Biochemist: The site on this bacterial TROVE domain-containing protein sets greasy helical side chains beside charged loops, so a binder has to cover nonpolar surface without stranding a charge. We have a nanobody for the job, with both chains numbered sequentially rather than by an antibody scheme.

The target is: MLNAYGFEGPVWDAAKKQATNALVEVARRRGRIAYSELVAQITALSLEPHDPRLFHLLGEISSEEDAAGRGMLTAIVVHKFGDMQPGPGFFELAKSRGRNTKDMLACWIAEFNKVHDYWANKRAGT

The starting nanobody is: QVQLVESGGGLVQPGGSLRLSCAASGSTLDFDEIGWYRQAPGEQRESVASMYRDGSTYYADSVKGRFTISRDNAKNTVALQMNSLKPEDTAVYYCHALDKIRGRLYNYWGQGTQVTVSS

Modelled complex:
């Protein structure tokens, strides 16, 4: 059965797992990753860096991680050739999840640090 | 602690030029990012130009080809050369730095310098 984005559910779930695993590894080293680099880690389905379906995939990941108390994991996904910050979709999601986005840069920095603090400490505690 | 101090703002006619300077104290210019934001009345603060640790640069589309960011490590300053100024460039310009210290991001702001482009 196809999901709302035209993929079979197991394919979508596999892509989401691939993306999450890649992001966790980046977070453990307190890094950030470009949209194009993240897409290269997703082999279960074919997405382009600006595909709206990628933004939906990332939104699901961030919402699930935030609900689990781990922060909005996709705060570490950034533009490679722009301001090296997340796209507008991250801030729309952050606002919908109760973050204050009046100062967008402060919002991003707080979430970026939260994600890194969670996962870098987990590496030490594995 | 780290302080950023802007200078070079002022009143200029359309088509004119200004050069903004940002002096850093309490640290060298070894930030992850340093550059300029601006805020016009009633608007959000927007990125204008940035220089990254690897020497690469970013410019907002509205200023490409007119503004140039540069740095002078010996003077511990970053400059924004603003040419072909337009009324739409009227704003308070802020020096901004982003630095990663022991794995955490921190940002630093100057107090801002007014740029007014008016006939």

What kind of evidence do we have?

Structural biologist: Every structure and outcome here is predicted by a model, and no binding has been measured. Each step is compared with the working design, the best so far.

Biochemist: Take E to Q at position 33 in CDR1, Y to R at 52 in CDR2, and R to E at 104 with L to M at 105 in CDR3.

Structural biologist: That variant is predicted to bind far worse, and the model cannot place it reliably. Originally, binder E33 and R104 form salt bridges with target R32 and D117, Y52 lies against target M84, and binder L105 rests on target W108 and F112. Neutralizing one bridging charge and reversing the other could be costly, but the four mutations cannot be separated.

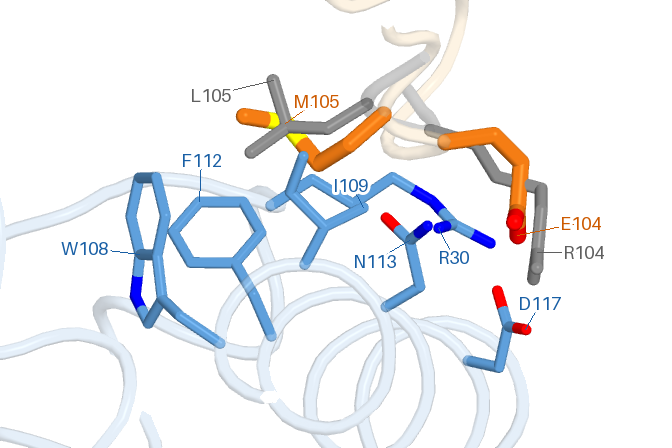
L to M at 105 and R to E at 104, overlaid on the earlier pose near target W108, F112 and D117, with old side chains gray, new ones orange and target residues blue. Dashes in these pictures mark polar contacts in a single prediction; the discussion ignores those that don't recur across predictions.

Biochemist: What about G to D at position 103 alone, in CDR3?

Structural biologist: It is predicted to impair binding severely. The glycine's backbone hydrogen-bonds to target R30, whereas the aspartate variant has no dependable pose. An acid near arginine sounds attractive, but the loop may need glycine's small size or backbone freedom.

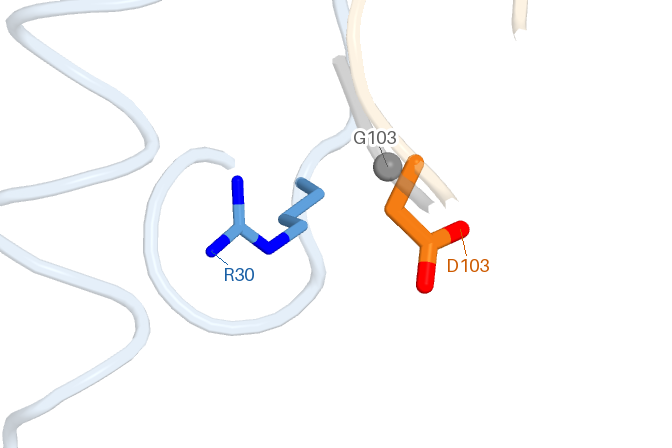
G to D at 103, beside target R30.

Biochemist: Next come E to D at position 33, L to Q at 98, R to N at 104 and L to Y at 105.

Structural biologist: The result is far inferior by the score, with its placement uncertain. Binder L98, in CDR3, originally touches target I109, a nonpolar partner less suited to glutamine. Aspartate also shortens the reach toward target R32, and asparagine cannot form the salt bridge to D117. Any of these could contribute.

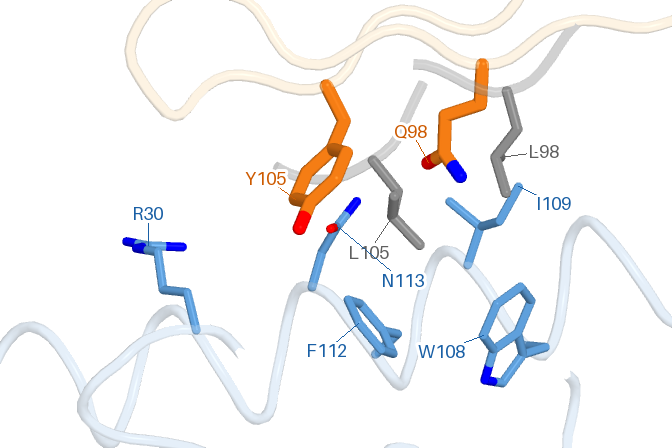
L to Y at 105 and L to Q at 98, overlaid on the earlier pose near target W108, I109 and F112.

Biochemist: And Y to W at position 52, G to R at 103, R to Q at 104 and L to I at 105?

Structural biologist: Predicted affinity is much lower, and no convincing complex emerges. Binder Y52 had a hydrogen bond to the backbone of target G82, which tryptophan may not reproduce. Meanwhile, CDR3 loses its glycine and the charge facing target D117, so I cannot blame one mutation.

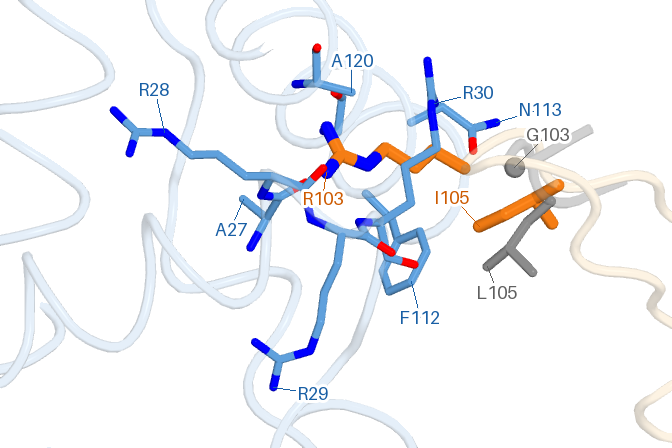
L to I at 105 and G to R at 103, overlaid on the earlier pose near target R30, F112 and H116.

Biochemist: How does F to Y at position 31, in CDR1, fare?

Structural biologist: Predicted binding is essentially unchanged. Neither ring makes a lasting contact with the target, so the added hydroxyl has no evident partner. Neighboring binder D32 gains a salt bridge to target R32, without a clear benefit, and the phenylalanine stays.

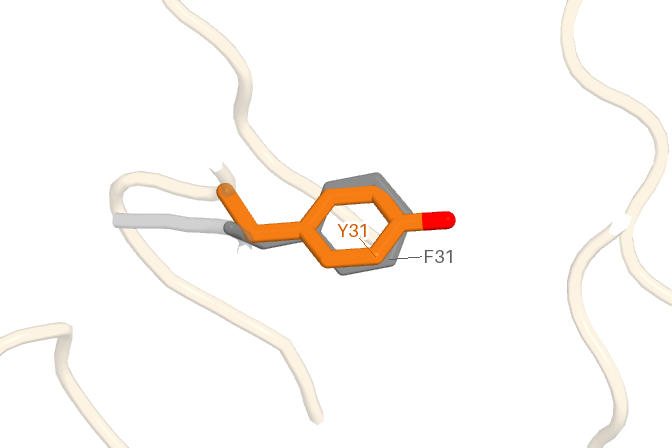
F to Y at 31, with no target residue close enough to draw.

Biochemist: Suppose we change G to Y at position 103.

Structural biologist: That is expected to be a much weaker binder. Where glycine had its backbone bond to target R30, there is now no trustworthy arrangement to inspect. Tyrosine is uncharged, which suggests that aspartate's charge was not the whole problem.

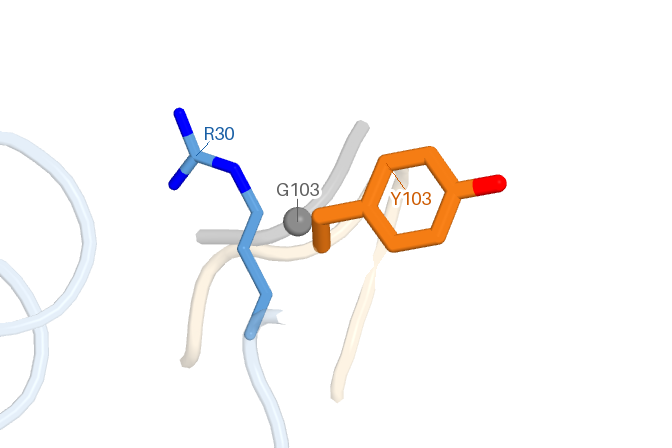
G to Y at 103, beside target R30.

Biochemist: Now Y to N at position 52, Y to I at 58, L to F at 105 and N to K at 107.

Structural biologist: Together they are predicted to impair binding greatly, leaving the pose unresolved. The CDR2 tyrosines had covered the target loop at G82 and M84, and CDR3's N107 had touched target I109. Removing both rings while putting more bulk and charge against the helix plausibly disturbs both patches.

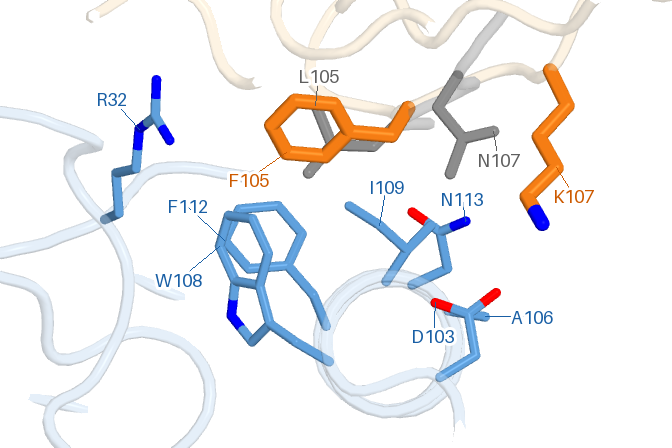
L to F at 105 and N to K at 107, near target W108, I109 and F112.

Biochemist: What happens with G to S at position 103?

Structural biologist: It too is predicted to bind far worse. The model no longer settles on a pose, so the backbone bond to target R30 cannot be traced. Since even little serine is disfavored, I suspect a backbone conformation that only glycine adopts comfortably.

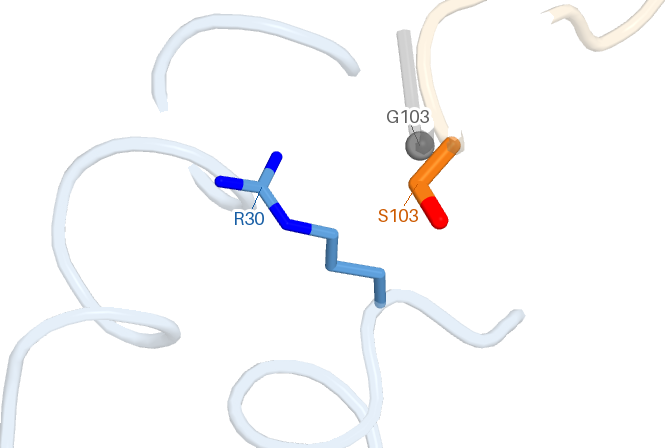
G to S at 103, beside target R30.

Biochemist: And N to Q at position 107, toward the end of CDR3?

Structural biologist: This mutation is predicted to improve binding and enters the working design. Both amides lie against target I109. Glutamine's extra methylene may fit that nonpolar side chain more snugly, though the unchanged contact does not itself explain the gain.

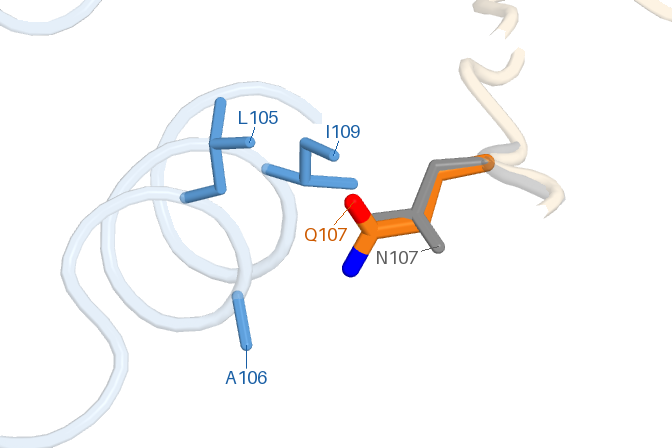
N to Q at 107, near target L105, A106 and I109.

Biochemist: From there, consider E to A at position 33, Y to F at 52, L to S at 98 and L to T at 105.

Structural biologist: Predicted affinity is far lower, with no reliable docking arrangement. In the working design, both binder leucines touch target W108, and small hydroxyl-bearing residues would cover that ring poorly. The acid facing target R32 and the tyrosine hydroxyl disappear too, so the cause is not isolated.

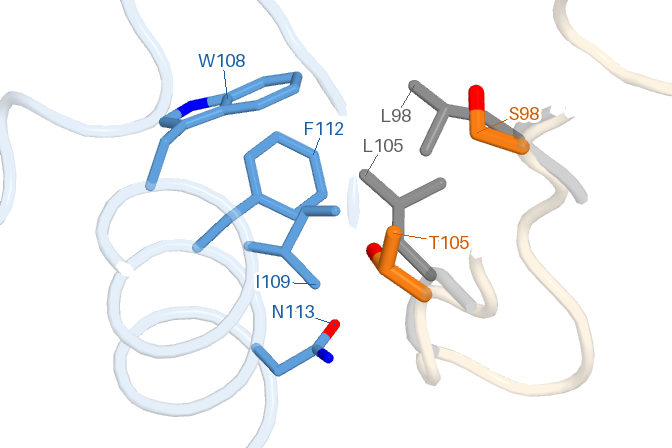
L to T at 105 and L to S at 98, overlaid on the earlier pose near target W108, I109 and F112.

Biochemist: What does K to E at position 100, in CDR3, do?

Structural biologist: It is expected to make a stronger binder, and is carried forward. Lysine hydrogen-bonded to the backbone of target R30; glutamate instead forms a salt bridge with target R32 and leans on F112. Binder D32 also pairs with target R32, so negative charge seems to suit this arginine-rich loop.

Elsewhere, binder Y52 trades its hydrogen bond for packing against target G82 and D83, and framework Y37 loses touch with target Q85 and L105. The gain may reflect this wider readjustment too.

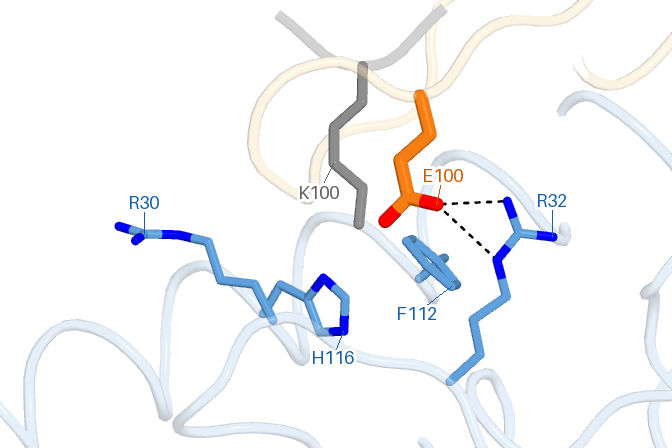
K to E at 100, near target R30, R32 and F112.

Biochemist: On this background, what about G to D at position 103 again?

Structural biologist: It is far inferior by the score, although this time there is a pose to examine. Glycine's backbone now hydrogen-bonds to target H116. Aspartate keeps that bond and adds packing and a salt bridge with target R30. These contacts do not explain the loss; strain in the loop might, and would fit the serine and tyrosine results.

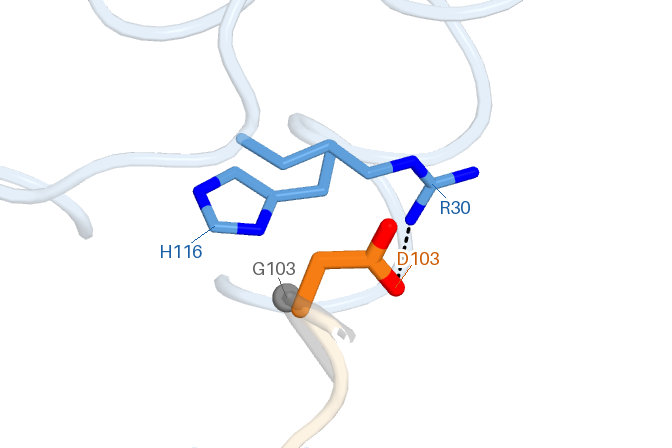
G to D at 103, near target R30 and H116.

Biochemist: How about Y to T at position 52 on its own?

Structural biologist: The threonine variant is predicted to bind worse. Tyrosine spreads over target G82 and D83, whereas threonine touches M84, and binder D54 loses its hydrogen bond to the G82 backbone. New packing by binder Y37, Y58 and L98 apparently does not compensate. The tyrosine may help hold CDR2 against this loop, and it stays.

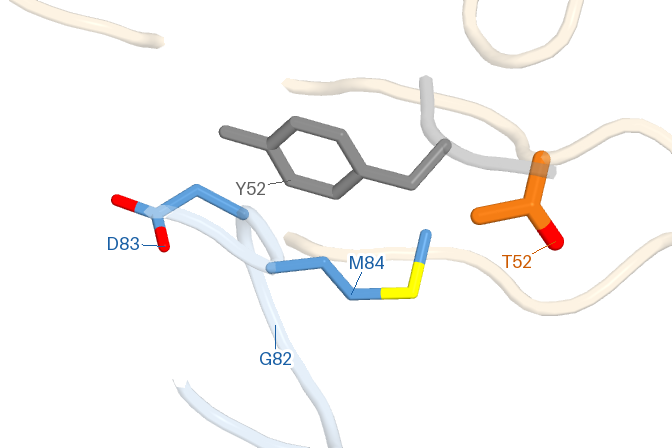
Y to T at 52, near target G82, D83 and M84.

Biochemist: Take T to I at position 28, R to K at 53, D to L at 99 and R to N at 102.

Structural biologist: That combination is superior by the score and becomes the working design. In CDR2, K53 lies against target M84, where arginine had no steady contact; lysine's methylenes may suit methionine. Positions 28 in CDR1 and 99 in CDR3 have no persistent target contact before or after. Position 102 only grazes target R30 either way, though removing its positive charge might ease repulsion. No single mutation can take the credit.

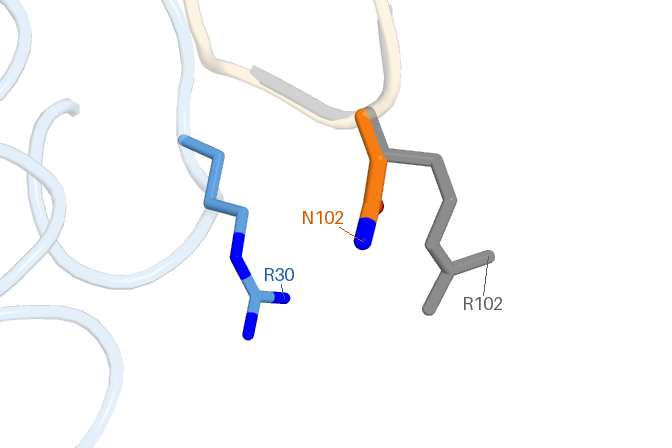
R to N at 102, beside target R30.

Biochemist: And K to G at position 53, D to L at 54, L to K at 98 and L to I at 105?

Structural biologist: Much weaker binding is predicted, and the pose becomes uncertain. Glycine gives up the side chain touching target M84, leucine lacks aspartate's hydrogen-bonding group near G82, and lysine brings charge toward I109. Isoleucine's different branching may also fit target W108, I109 and F112 less well. This variant is set aside.

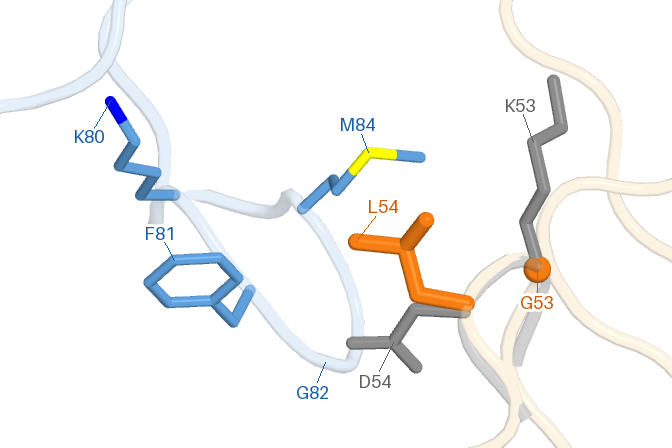
D to L at 54 and K to G at 53, overlaid on the earlier pose near target F81, G82 and M84.

Biochemist: Which design comes out best overall?

Structural biologist: The one combining T to I at 28, R to K at 53, D to L at 99, K to E at 100, R to N at 102 and N to Q at 107. It is predicted to bind far better than the start, with a confidently modelled interface.

Its sequence is: QVQLVESGGGLVQPGGSLRLSCAASGSILDFDEIGWYRQAPGEQRESVASMYKDGSTYYADSVKGRFTISRDNAKNTVALQMNSLKPEDTAVYYCHALLEINGRLYQYWGQGTQVTVSS

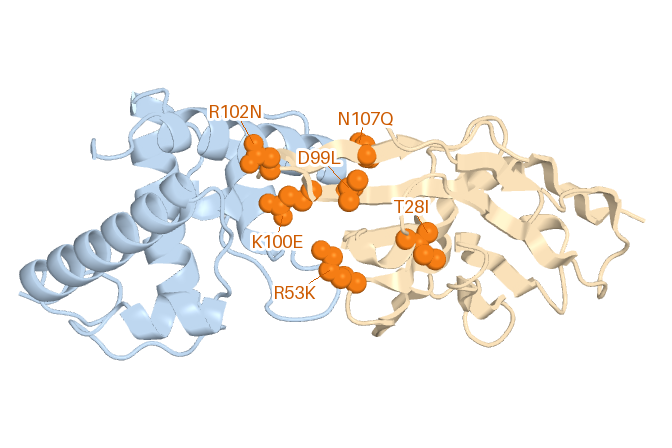
The final complex, with the target pale blue, the binder pale orange and side chains that differ from the start as orange spheres.

Biochemist: So what does this target want from a binder?

Structural biologist: The predictions favor acids at binder positions 32 and 100 facing target R32, and arginine at 104 facing D117. Binder leucines 98 and 105 cover the helical patch of target W108, I109 and F112, with glutamine 107 alongside. Binder Y52, K53 and D54 meet the target loop from G82 to M84 with a ring, an aliphatic stretch and a hydrogen bond.

The clearest warnings are against replacing binder G103, even to gain a salt bridge, and against trading Y52 for a small residue like threonine. The predictions also favor leaving the two leucines and R104 alone, though those changed only alongside other mutations, so their individual importance remains an inference.